Designing a minibinder for a SnoaL-like protein

A tyrosine sits on one of the strands that make up this site on a bacterial SnoaL-like domain-containing protein. The starting binder, an 87-residue helical protein, lays its first two helices across those strands. All structures and binding effects here come from computation rather than measurement.

Target sequence: MVHITGSKDCGNSPKNLFAQDVAIALETGEIPTGMLSDDVVWHGRATGLIEGIAAVRQTMAKRPAVQSLVIDHAISHGKAAMANGIATLTDGTIRRFSHVFDFTSAKGNCVATITSYFVNRRREE

Starting binder: DDEDDDEESKLIAKLFKLFKEYGEKVLDKMAKKGIDDEEEEMAEALVVFVAEAIKVIKNKGNKKDLKKAIKKAEKVVEKALDEIDKQ

Computed backbone of the complex, before any changes:
Amino acid sequence: MVHITGSKDCGNSPKNLFAQDVAIALETGEIPTGMLSDDVVWHGRATGLIEGIAAVRQTMAKRPAVQSLVIDHAISHGKAAMANGIATLTDGTIRRFSHVFDFTSAKGNCVATITSYFVNRRREE
Amino acid sequence: DDEDDDEESKLIAKLFKLFKEYGEKVLDKMAKKGIDDEEEEMAEALVVFVAEAIKVIKNKGNKKDLKKAIKKAEKVVEKALDEIDKQ
């Protein structure tokens, strides 16, 4: 069971809370239906450019299991959003991440594009 | 006409654009080259600056702090691109 600690600073903003939920989905690989558009574009460090929800789900199904996840911050502005945090993988890897994305509209309820940054570190390094 | 609010909104949008567009170039070069200590430091710098930019936007939001965050981010991205081009 993944232990998830959400951000304390999303407030009552539905868009900031949605941005947090997107980051959780991206890091756990459990993406709710409708969260990403069918033609979502994802650009990531290890993945390169991935187009389409089916390709995103296929790529995410191969992700290492997450033991715990902390969302530090999630923000939105217009159609854009960012979220960052730290994931601890079950193999002990510390994954420090940031996600930057655009919504399909200013409503902020569906993601059109994602750009992901991360660094994986092992404690002994 | 709320010129000050419009400028703050433009600064925030610039931070988002900076990390999305320029950071993608850095990440693409890192993915092709593989991982070494110098490139791990650049990736970590980008992650940290996104985190710092978010803090500035959420907690203070004043134009002075936003301009500082943008200037720092631009330096980090430009330095990373320059280092990668030397390789």

That tyrosine is target Y117. Each round makes substitutions in the binder and compares the result with the current lead, which at first is the starting design.

Q: Would the I54L/K58E variant bind less well than the current lead?

A: No, it is predicted to bind about as well, and the lead stays. On helix 2, leucine keeps most of the isoleucine's packing, against target H73, I75, M82 and N84. Binder E58 trades hydrogen bonds to the target backbone for one to H73, but brings a like charge near target D9.

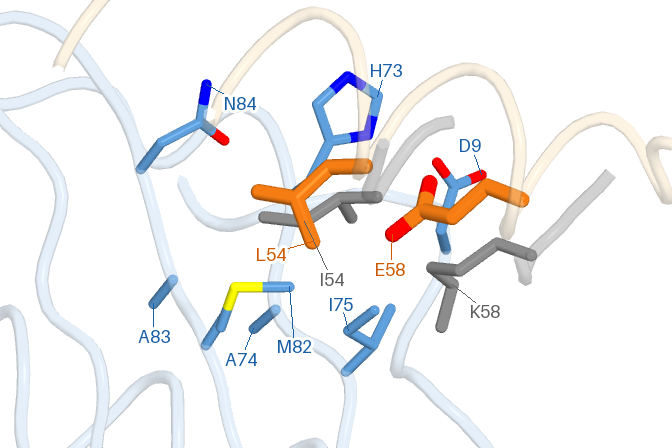
I54L/K58E near target D9, H73, I75 and M82, with old side chains gray, new ones orange and target residues blue. Dashes in these pictures mark polar contacts in a single prediction; the description keeps to bonds found in a majority of the models.

Q: Does I54E retain, exceed or fall short of the lead's binding?

A: It falls short in the prediction and is dropped. No reliable bound structure emerges, but a charge is probably costly to bury against the hydrophobic target residues I75 and M82.

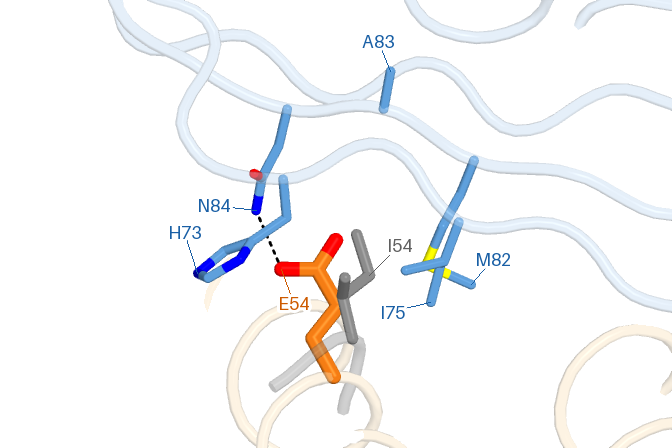
I54E with target H73, I75, M82, A83 and N84.

Q: Is L15S worth synthesizing for tighter binding?

A: Probably not; predicted binding looks unchanged, so it is not kept. This helix 1 leucine only grazes target M82, so little is lost when serine makes no lasting contact.

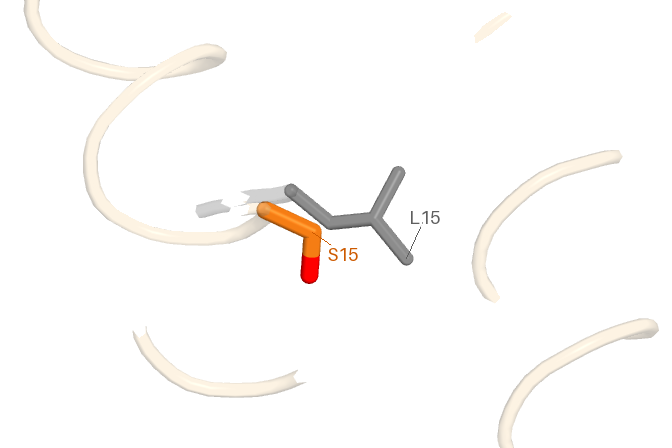
L15S, with no target residue near enough to draw.

Q: Is D28N expected to enhance or reduce affinity?

A: Neither is expected, and the lead stays. The helix 1 aspartate just brushes target H43, and the neutral asparagine makes no consistent contact.

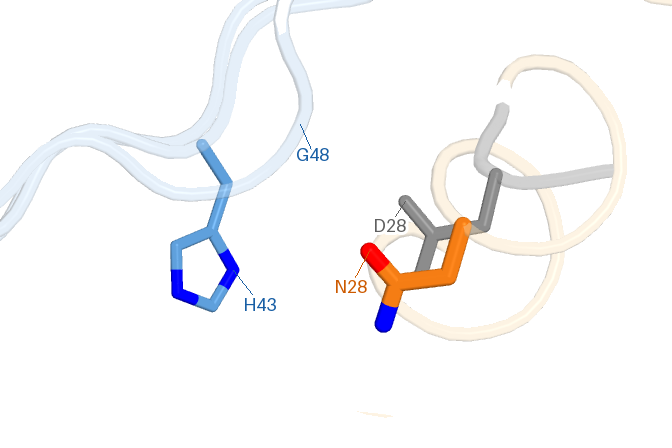
D28N with target H43 and G48.

Q: How would binding shift with I12V/E40R?

A: It is predicted to weaken, and the pair is discarded. In the lead, binder I12 rests on target H77, and binder E40 forms a salt bridge with target R45. The variant has no dependable pose. Repulsion between arginines is plausible, but the shorter valine may also matter.

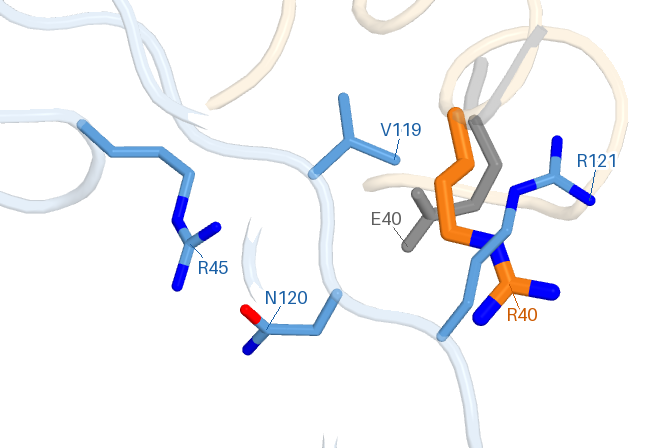
E40R with target R45, V119, N120 and R121.

Q: Would E24D/L27Y bind less well than the current lead?

A: No, it is predicted to bind better and becomes the lead. On helix 1, D24 hydrogen-bonds to target H43, where E24 bonded to T115. Binder Y27 keeps the leucine's packing on target R45 and Y117, adds H43 and G44, and hydrogen-bonds to the S116 backbone. A broad ring with a hydroxyl seems suited to this polar patch, though either substitution could supply the gain.

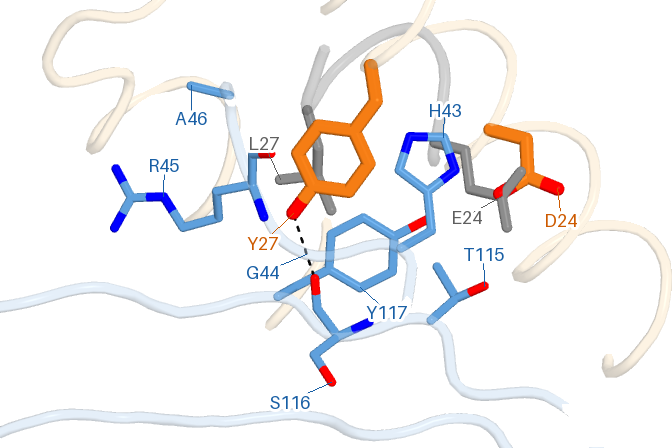
E24D/L27Y with target H43, G44, R45, T115, S116 and Y117.

Q: Does F19L retain, exceed or fall short of the lead's binding?

A: It far exceeds it in the prediction and is carried forward. Leucine keeps the packing on target M82 and the backbone hydrogen bond to Y117, but leaves V100. Nearby, binder D24 and D28 gain hydrogen bonds to target T115 and H43, respectively. The smaller side chain may let helix 1 settle better.

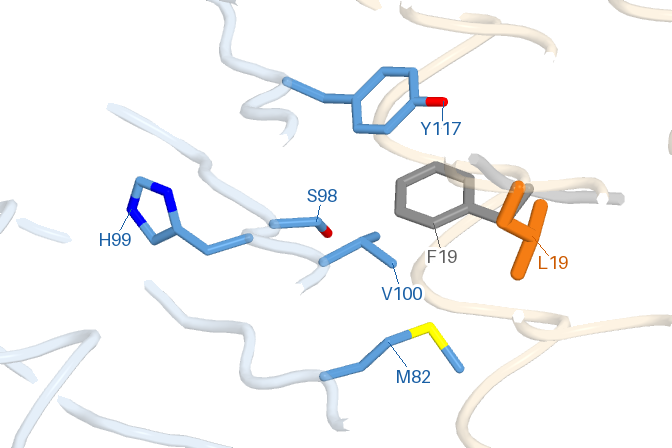
F19L with target M82, S98, V100 and Y117.

Q: Is L19F/D24E/D28E/E38N worth synthesizing for tighter binding?

A: No, it is predicted to bind far worse and is set aside. The glutamates lose the aspartates' hydrogen bonds to target H43 and T115, and N38, in a binder loop, gives up a salt bridge with target R45. Restoring F19 also undoes the previous substitution, so the blame cannot be apportioned.

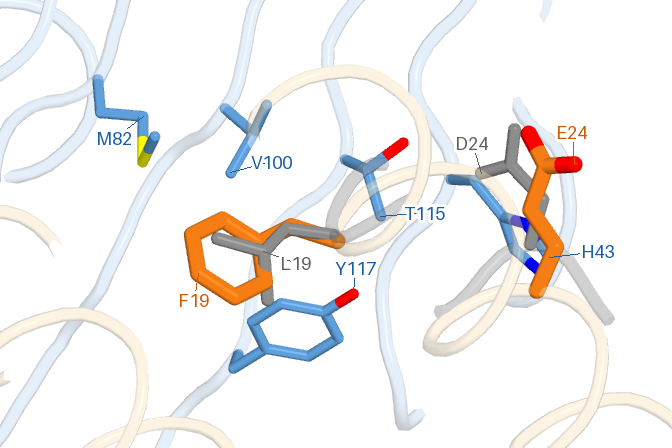
L19F/D24E with target H43, M82, T115 and Y117.

Q: Is A13T/F16M/D24Y/V77F expected to enhance or reduce affinity?

A: It is expected to enhance it, and all four enter the lead. Binder T13 adds a hydrogen bond to target H77, while M16 covers a smaller patch than phenylalanine did, still including A80 and M82. Binder Y24 rests on target H43 without the aspartate's hydrogen bonds, and binder F77 reaches from helix 3 to target Y117. No single substitution can claim the gain.

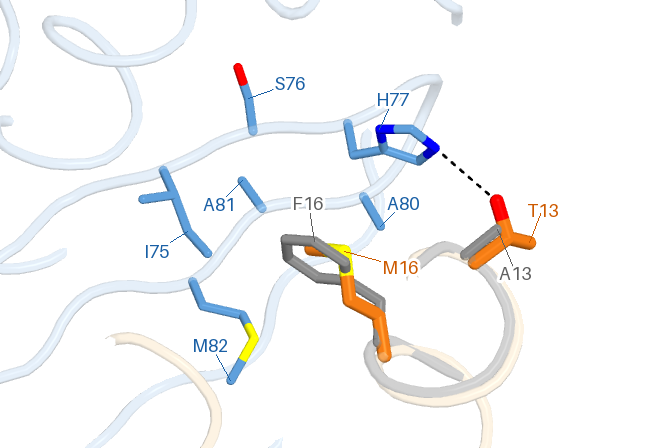
A13T/F16M with target I75, H77, A80 and M82.

Q: How would binding shift with E40R/E44R?

A: It is predicted to weaken sharply, so the lead stays. Both helix 2 glutamates form salt bridges with target R121 in the lead. The variant finds no credible pose, probably because attraction turns into repulsion.

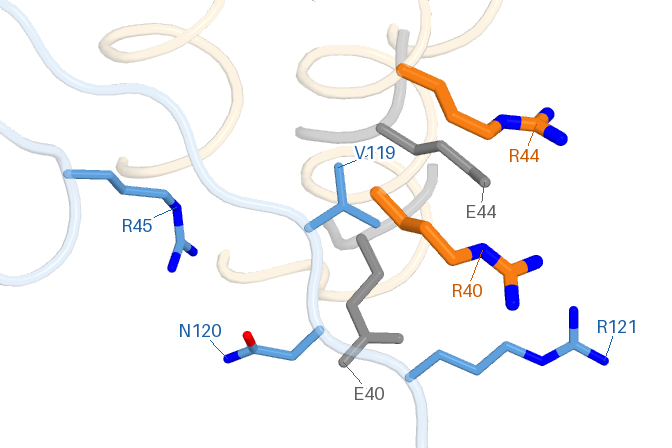
E40R/E44R with target R45, V119 and R121.

Q: Would I12L/D36E/E44L/I57F bind less well than the current lead?

A: Yes, far less well by prediction, and it is dropped. Binder L44 still touches target V119 but cannot form the R121 salt bridge, and F57 loses the isoleucine's contact with target I75. Either loss could matter, while binder positions 12 and 36 keep their contacts.

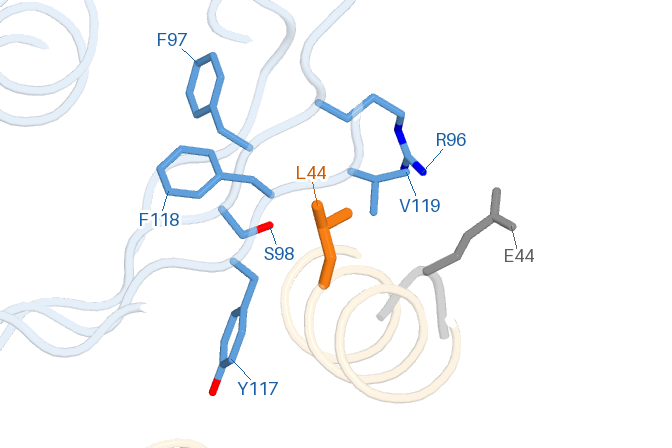
E44L with target R96, Y117 and V119, the old binder overlaid on the new pose.

Q: Does V48D retain, exceed or fall short of the lead's binding?

A: It is predicted to retain it and is not adopted. Valine hardly reaches target R96, whereas aspartate forms a salt bridge with it. However, helix 2 loses packing on target V119 and a backbone hydrogen bond to S98, which may cancel the benefit.

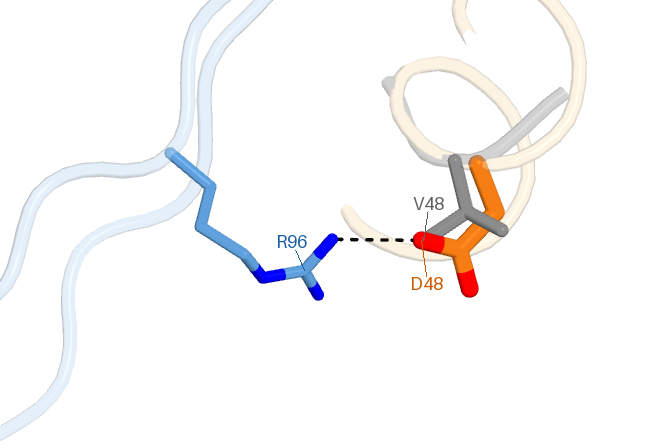
V48D with target R96.

Q: Is K55L worth synthesizing for tighter binding?

A: Probably not; modelled binding is about level, and the lead stays. Both side chains lean on target H73 from helix 2, suggesting that the charge adds little.

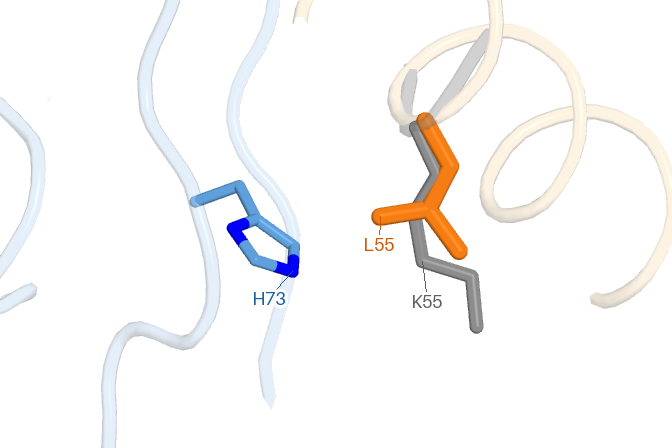
K55L with target H73.

Q: Is Y24R/E38R/L46A/K58R expected to enhance or reduce affinity?

A: It is expected to reduce it greatly and is discarded. Binder R38 loses the glutamate's whole grip on target R45, and binder Y27 loses its hydrogen bond to target S116. Binder R24, A46 and R58 still reach target H43, Y117 and D9, respectively. The charge reversal at 38 is a likely culprit, though it is not tested alone.

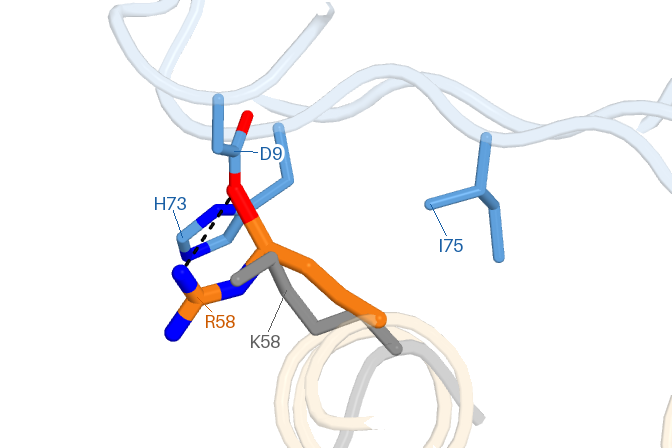
K58R with target D9, H73 and I75.

Q: How would binding shift with Y24Q/V48D?

A: It is predicted to stay about the same, so neither is kept. Glutamine lies against target H43 as tyrosine does, and binder D48 again pairs with target R96. Since V48D alone is also neutral, the ring at binder position 24 appears dispensable.

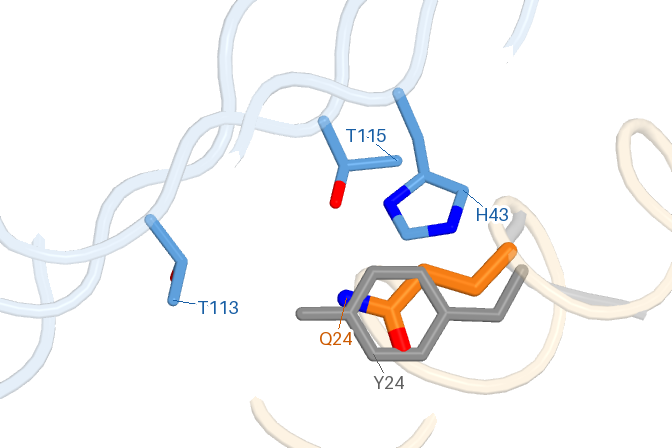
Y24Q with target H43, T113 and T115.

Q: Would A51I/F77T bind less well than the current lead?

A: Yes, it is predicted to bind much less well, and the lead stays. Binder I51 presses on target N84, which alanine scarcely touches, and T77 loses the ring's contact with target Y117. Neighboring binder V47 loses its contact with target F97 and its hydrogen bond to S98. Crowding, the missing ring or both may be responsible.

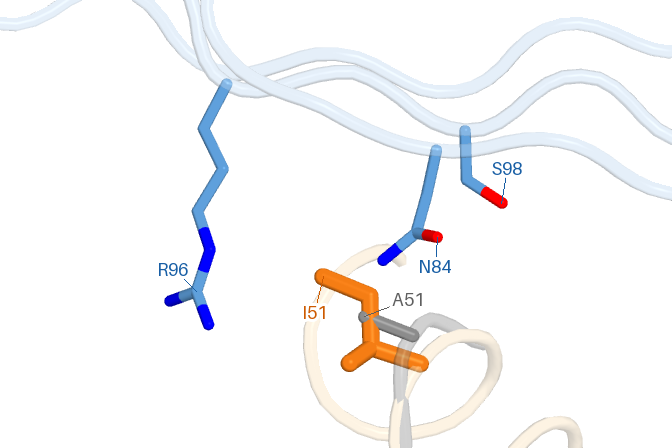
A51I with target N84, R96 and S98.

Q: Does G61A retain, exceed or fall short of the lead's binding?

A: It retains it in the prediction and is not adopted. Neither residue at this binder loop position makes a lasting contact with the target.

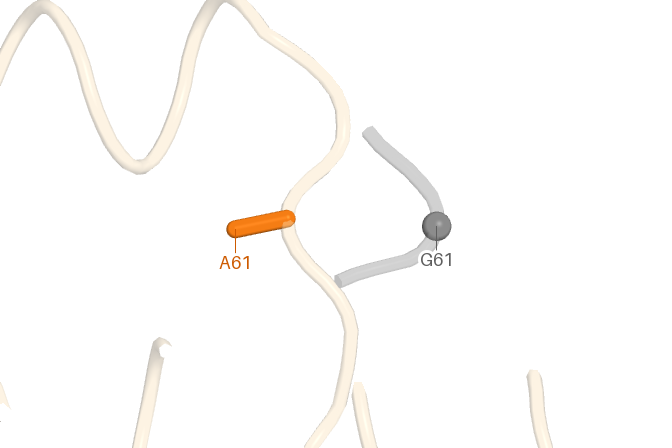
G61A with the old binder overlaid on the new pose and no target residue near enough to draw.

The best design comes from round 9 and carries A13T/F16M/F19L/E24Y/L27Y/V77F. It is predicted to bind far better than the start, with a confidently modelled interface.

Final binder: DDEDDDEESKLITKLMKLLKEYGYKVYDKMAKKGIDDEEEEMAEALVVFVAEAIKVIKNKGNKKDLKKAIKKAEKVFEKALDEIDKQ

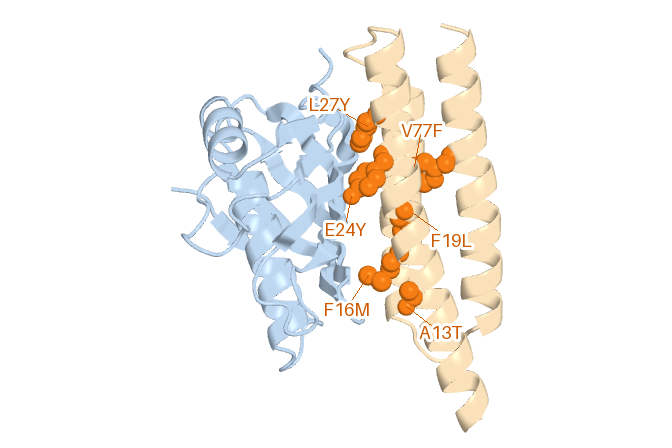
The final complex, with the target pale blue, the binder pale orange and side chains that differ from the start as orange spheres.

The predictions favor hydrophobic cover over the target's strands: binder M16 and L19 on M82, I54 and I57 on I75, and L46, V47, V50 and F77 around Y117. Leucine in place of phenylalanine at 19 is the clearest single gain. The favored design also sets binder Y27 against target H43, R45 and S116, and binder S9, I12 and T13 against target H77, although their individual contributions are untested.

The predictions also favor acidic side chains at binder positions 38, 40 and 44, facing target R45 and R121. An extra salt bridge to target R96 brings no predicted gain, and binder positions 15, 48, 55 and 61 tolerate the substitutions tried. Avoid a negative charge at binder position 54 and, on the evidence of combined substitutions, arginine at 38, 40 or 44, or added bulk at 51 together with loss of the ring at 77.